Target, a metal-dependent phosphohydrolase from Actinomycetota: MTPATSLAEVVSLYQRWGDDNYDEDLSQLAHAEQTAARAVASGSGEALIAAALLHDVGHLLHLAALSDARHETSGPAYLGALFGPDITDPIALHVEAKRYLCAVDATYHDTLSVGSRQSLVRQGGPMTATDSAAFETQPGWGDAVQLRRWDDEGKVDGLTVAPLAEYLPLLEGLRR

Starting minibinder, 64 residues: MTLRQQLLAEVAREMRRHPDVPMTREEATEIAEEFVRENGITDESQAERLAALARIFAAVENAQ

The target site includes helical residues A37, R38, V40, A41, E46, I49, E166, Y167, P169 and L170, with loops at 43–45 and 159–162. All structures and binding effects here are computed; no binder was made or assayed.

Substitutions are always in the binder. Each mutant is compared with the parent sequence, the best design so far.

## Mutant 1

Problem: Q5 in helix 1 grazes target G43, and F57 in helix 3 packs against target V40 and A41. What does Q5→T/F57→K do?

Solution: Predicted binding is essentially unchanged, and the parent stays. T5 still grazes G43, while K57 only brushes V40 and A41. Lysine's long hydrocarbon stem may partly replace the ring.

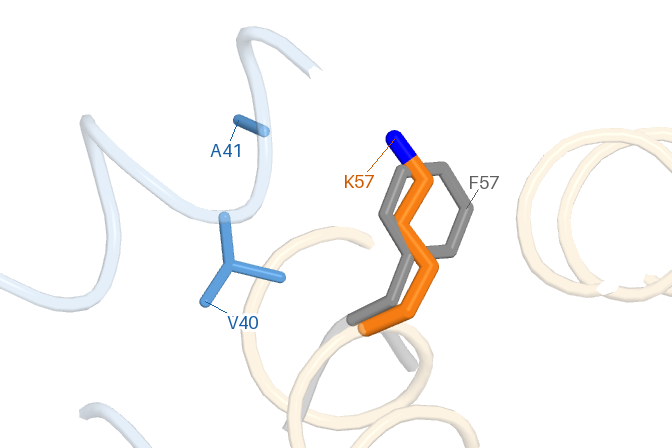
F57→K beside target V40 and A41, with the old side chain gray, the new one orange and target residues blue. In every panel, a dashed line is a polar contact in that particular model; the text counts only contacts that most of the models share.

## Mutant 2

Problem: E48 in helix 3 lightly touches target P169. How does E48→F fare?

Solution: Predicted binding is weaker, with no reliable placement of the binder. This peripheral position may prefer a polar side chain.

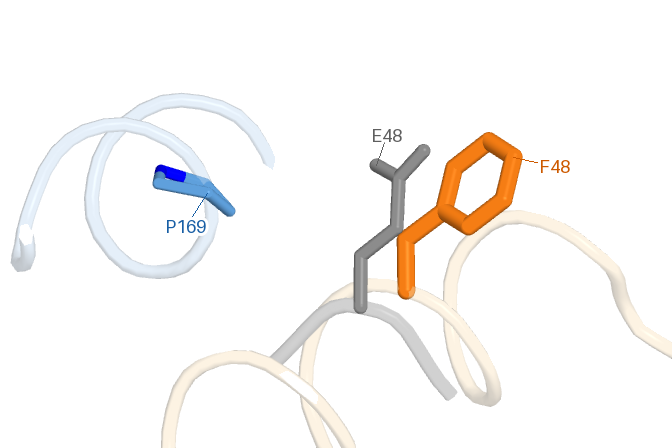
E48→F near target P169.

## Mutant 3

Problem: R55 in helix 3 packs against target E166 and forms a salt bridge with it. What follows from R55→H?

Solution: The modelled interface deteriorates, and the pose becomes uncertain. Histidine, shorter and mostly uncharged, probably cannot maintain the bridge.

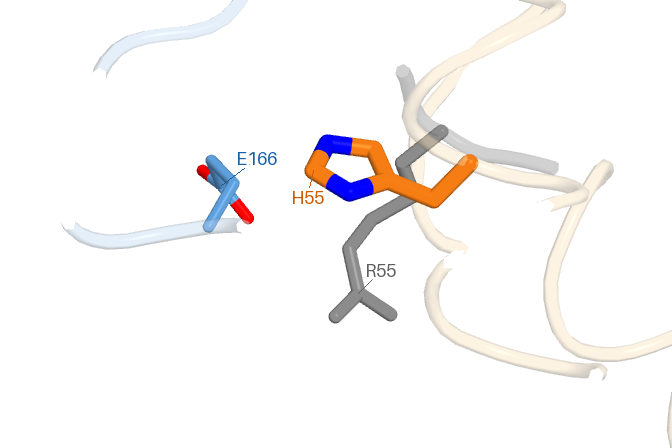
R55→H near target E166.

## Mutant 4

Problem: What does R55→S do at the same contact with target E166?

Solution: It is predicted to be deleterious, again without a dependable pose. Both replacements suggest that E166 needs a partner with reach and positive charge.

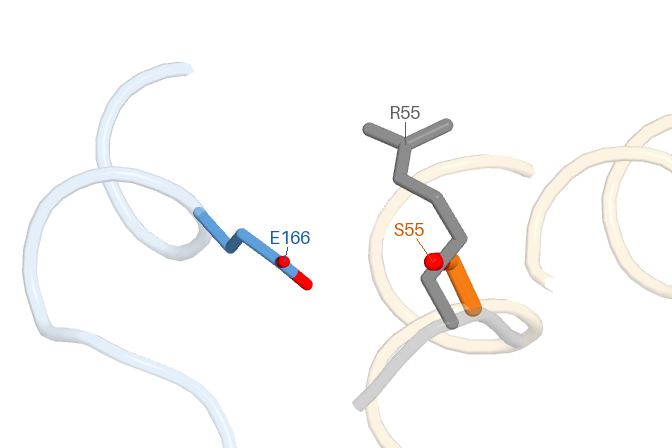
R55→S near target E166.

## Mutant 5

Problem: F57 lies against target V40 and A41, and A59 against target A162. What is the effect of F57→A/A59→P?

Solution: Predicted binding is much weaker, and no pose is trustworthy. Alanine removes packing surface and proline may disrupt helix 3; either could be responsible.

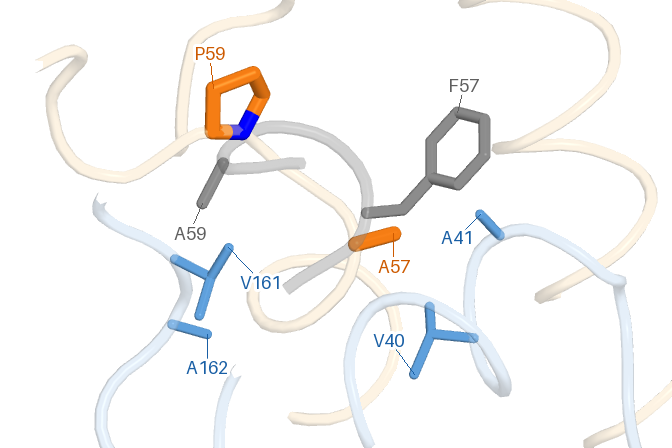
F57→A/A59→P with target V40, A41, V161 and A162.

## Mutant 6

Problem: L8 in helix 1 just reaches target V40. What happens with L8→I?

Solution: Predicted binding is reduced, and the placement is unsettled. The slight original contact explains little, but branching next to the backbone may suit this helix poorly.

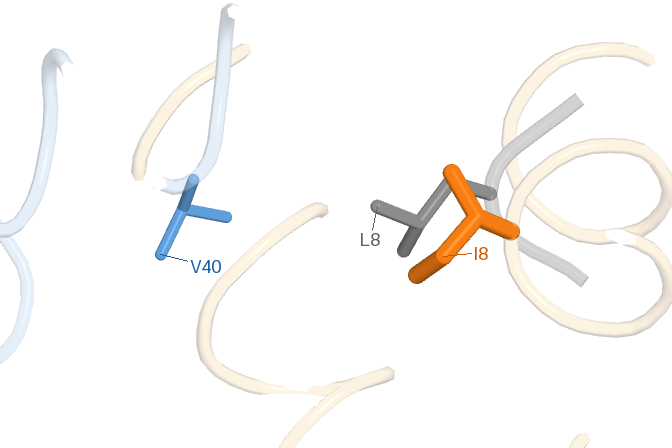
L8→I near target V40.

## Mutant 7

Problem: E48 grazes target P169, while N62 has no lasting target contact. How does E48→R/N62→Q compare?

Solution: The modelled interface improves, and this becomes the parent sequence. R48 still only grazes P169, and Q62 has no steady partner. Added positive charge might suit the site's glutamates, but neither substitution can be credited alone.

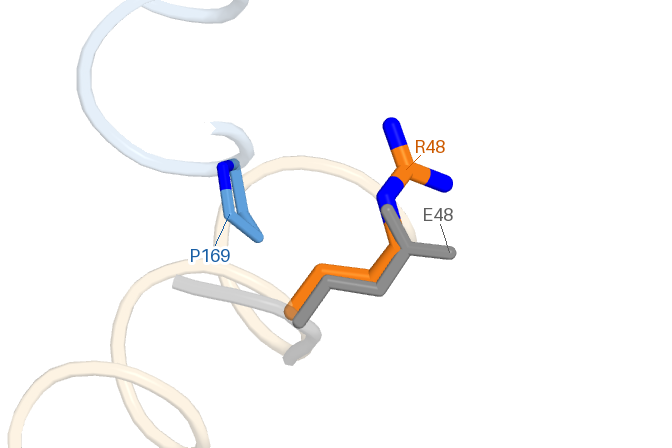
E48→R near target P169.

## Mutant 8

Problem: T2, in the binder's N-terminal loop, makes no steady target contact. What does T2→S do?

Solution: Predicted binding is stronger, so S2 is carried forward. It also lacks a steady contact, but binder L53 now packs against target V40. Any benefit is presumably indirect.

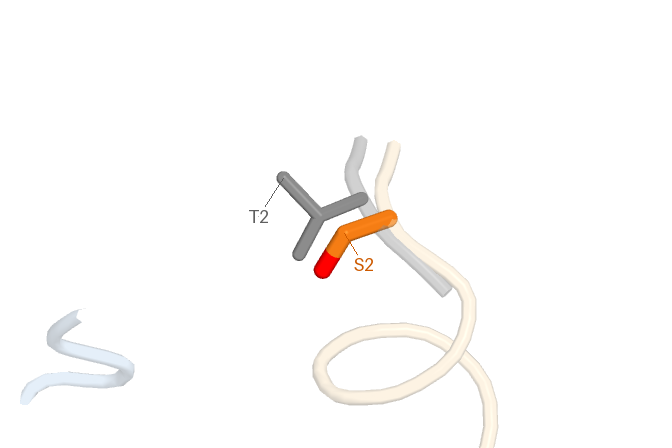
T2→S, with no target residue close enough to draw.

## Mutant 9

Problem: L8 brushes target V40, and A52 in helix 3 rests on target P169. What comes of L8→V/A52→D?

Solution: The modelled interface deteriorates sharply, leaving no credible pose. Aspartate brings negative charge toward a nonpolar ring and target E166, while valine shares isoleucine's branching. Both may contribute.

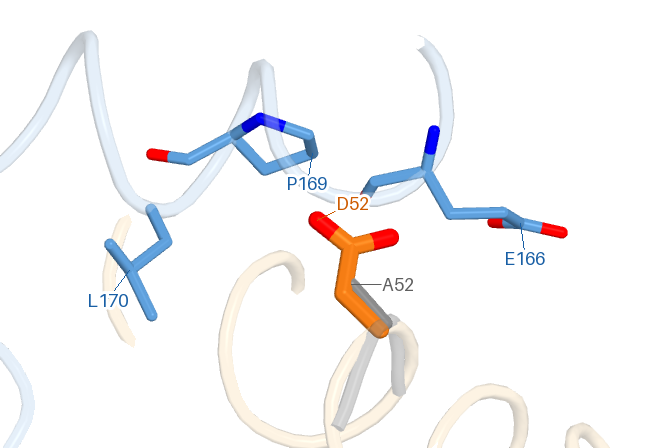
A52→D superposed on the parent's pose, with target E166, P169 and L170.

## Mutant 10

Problem: R49 forms a salt bridge with target E46 and packs against P169 and L170. I56 nestles among target V40, A162, E166 and Y167. How does R49→E/I56→L fare?

Solution: Predicted binding is greatly reduced, and the binder cannot be placed reliably. Glutamate would repel E46, and leucine's different shape may fit poorly; their effects cannot be separated.

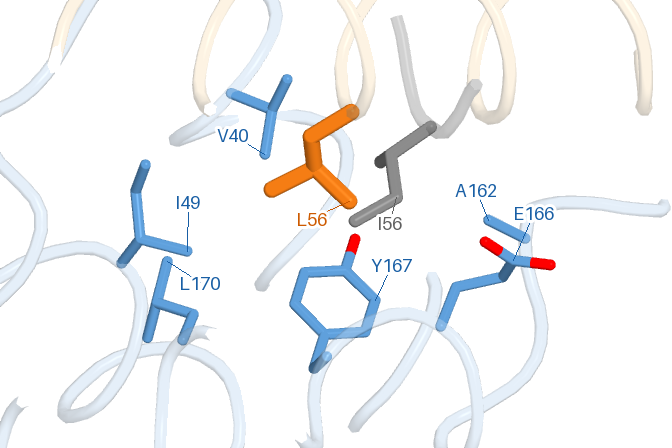
I56→L among target V40, I49, A162, E166, Y167 and L170.

## Mutant 11

Problem: F57 covers target V40 and A41. What does F57→V do?

Solution: It is predicted to be strongly deleterious, with the pose in doubt. Since lysine was tolerated alongside Q5→T, length or helix compatibility may matter more here than hydrophobicity alone.

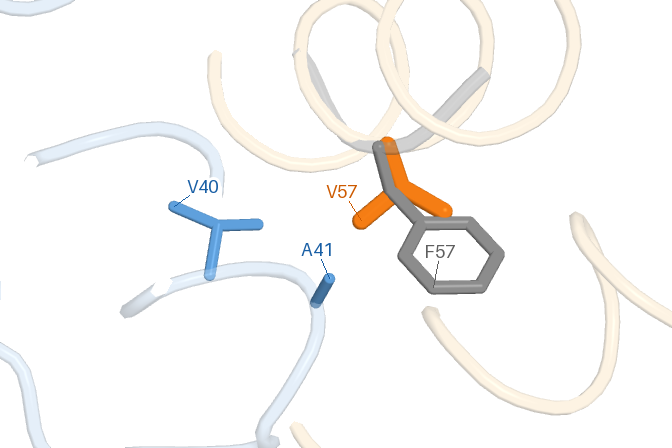
F57→V beside target V40 and A41.

## Mutant 12

Problem: V60 in helix 3 packs against target A37. What follows from V60→Y?

Solution: Predicted binding is much stronger, giving a new parent sequence. Y60 packs against target A37, R38, A41 and V161 and hydrogen-bonds to R38. Binder L8 settles onto target V40, while binder F57 loses V40 and binder A63 loses target L159. The larger, polar-tipped ring probably fills space that valine left open.

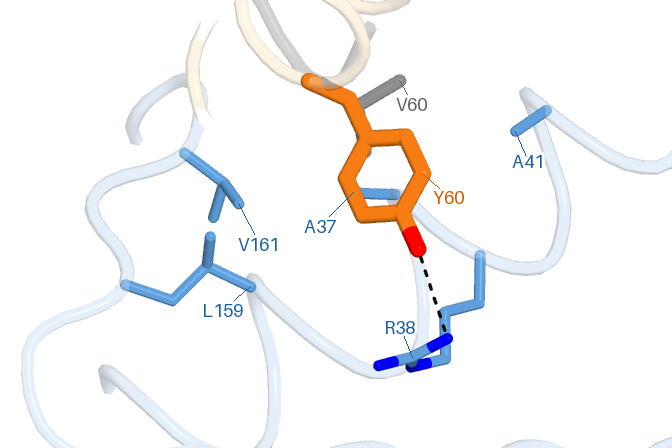
V60→Y among target A37, R38, A41, L159 and V161.

## Mutant 13

Problem: R4 in helix 1 hydrogen-bonds to the backbone of target G43 and S44 and packs against G45. What is the effect of R4→L?

Solution: It is predicted to be neutral, and R4 stays. L4 merely skims target S44 and I49, while binder A52 regains packing on target P169. The hydrogen bonds may add little because water can replace them.

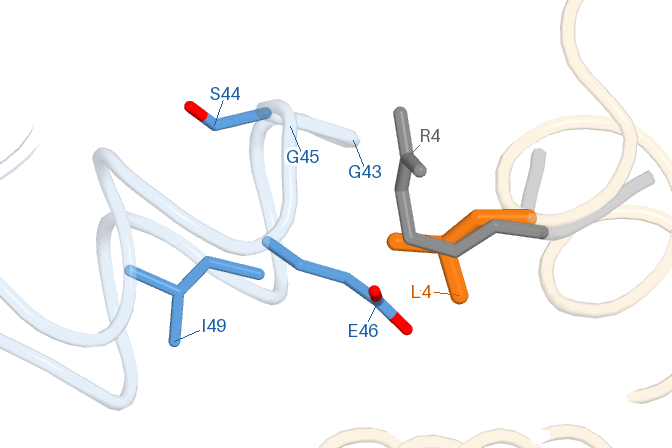
R4→L beside target G43, S44, G45, E46 and I49.

## Mutant 14

Problem: A59 now only grazes target T160 and A162. How does A59→W compare?

Solution: Predicted binding is about unchanged, so A59 remains. W59 packs against target V161, A162 and P163, and binder A52 against target P169. There is apparently room for bulk, but the extra contacts bring no clear gain.

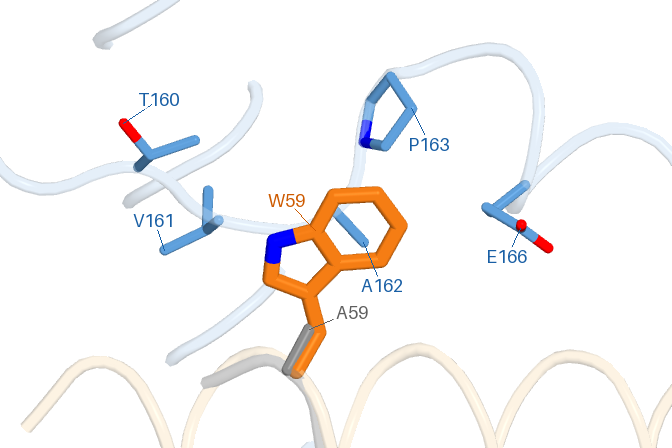
A59→W beside target T160, V161, A162, P163 and E166.

## Mutant 15

Problem: L8 packs against target V40, and A59 skims target T160 and A162. What happens with L8→A/A59→G?

Solution: The modelled interface deteriorates greatly. Neither new residue holds a target contact. Binder R4 and Q5 lose their hydrogen bonds to target G43, although R4 gains packing on target E46. Lost leucine packing and glycine's flexibility are both plausible causes.

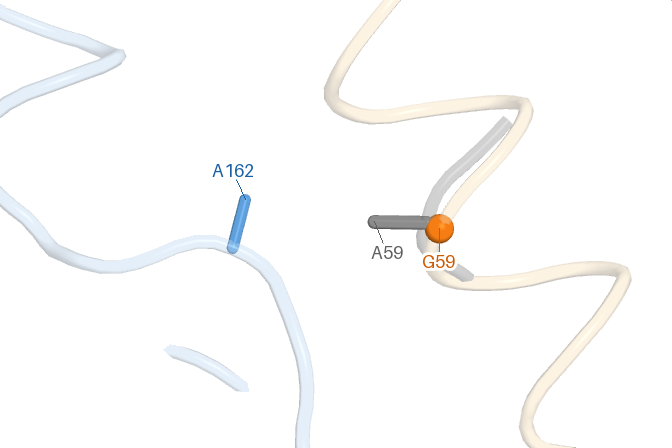
A59→G near target A162.

## Mutant 16

Problem: A52 lightly touches target E166 and P169, and I56 packs among target V40, A162, E166 and Y167. What does A52→K/I56→Q do?

Solution: Predicted binding is far weaker, with no settled pose. Glutamine would put a polar amide in a largely nonpolar hollow, and lysine may crowd its neighbours.

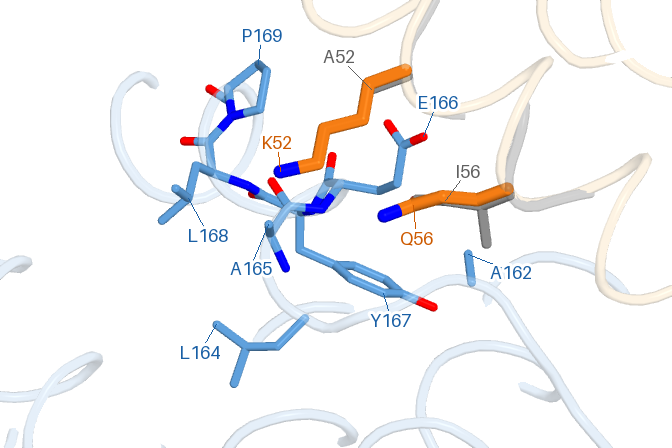
A52→K/I56→Q superposed on the parent's pose, with target A162, E166, Y167 and P169 among the residues drawn.

## Mutant 17

Problem: With I56 seated among target V40, A162, E166 and Y167, what does I56→Y do alone?

Solution: It is predicted to be highly deleterious, and the placement becomes unreliable. Tyrosine is probably too large. Together with the leucine and glutamine mutants, this suggests a close fit around isoleucine.

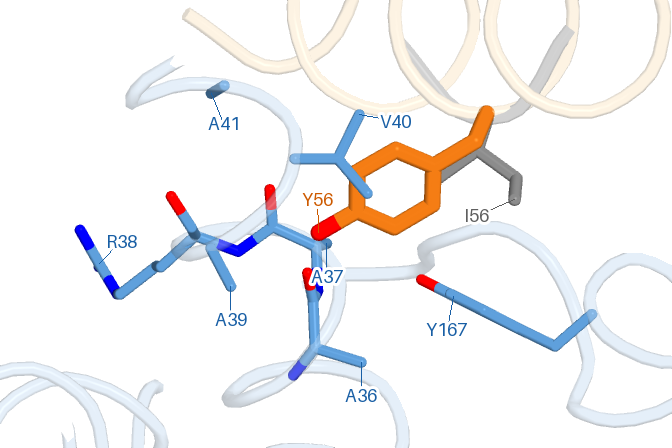
I56→Y superposed on the parent's pose, with target residues 36–41 and Y167.

## Mutant 18

Problem: A28 in helix 2 has no lasting target contact. What follows from A28→V?

Solution: Predicted binding is effectively unchanged, and the parent stands. V28 has no steady partner either. Binder Q5 loses packing on target G43, and binder Y60 on target V161, apparently at little cost.

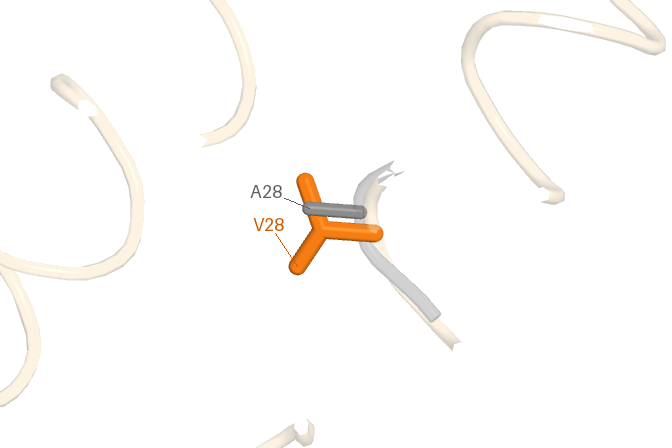
A28→V, with no target residue close enough to draw.

## What the target wants

The best design is mutant 12, carrying T2→S/E48→R/V60→Y/N62→Q. Its modelled interface is confident, and its predicted binding is much stronger than that of the starting design.

Final sequence: MSLRQQLLAEVAREMRRHPDVPMTREEATEIAEEFVRENGITDESQARRLAALARIFAAYEQAQ

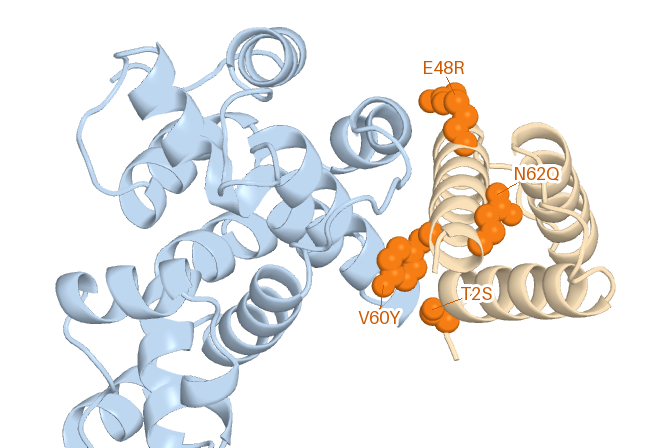
The final complex, with the target pale blue, the binder pale orange and side chains that differ from the start as orange spheres.

The predictions favor an interface carried mainly by binder helix 3. Position 56 suits isoleucine, between target V40 and Y167. Position 60 suits tyrosine, packing across target A37, A41 and V161 and hydrogen-bonding to R38. Position 57 appears to need a long side chain over target A41, while binder leucines 8 and 53 cover target V40.

Around this core, the models favor positive charge: binder R55 and R25 pair with target E166, and binder R49 with target E46, although only R55 was varied alone. Positions 4, 28 and 59 each tolerate a nonpolar replacement without predicted gain.

The predictions argue against tyrosine at 56, valine at 57, isoleucine at 8, phenylalanine at 48, and histidine or serine at 55. On weaker evidence from paired substitutions, they also disfavor acid at 49, charge at 52, leucine or glutamine at 56, smaller residues at 8, and proline or glycine at 59.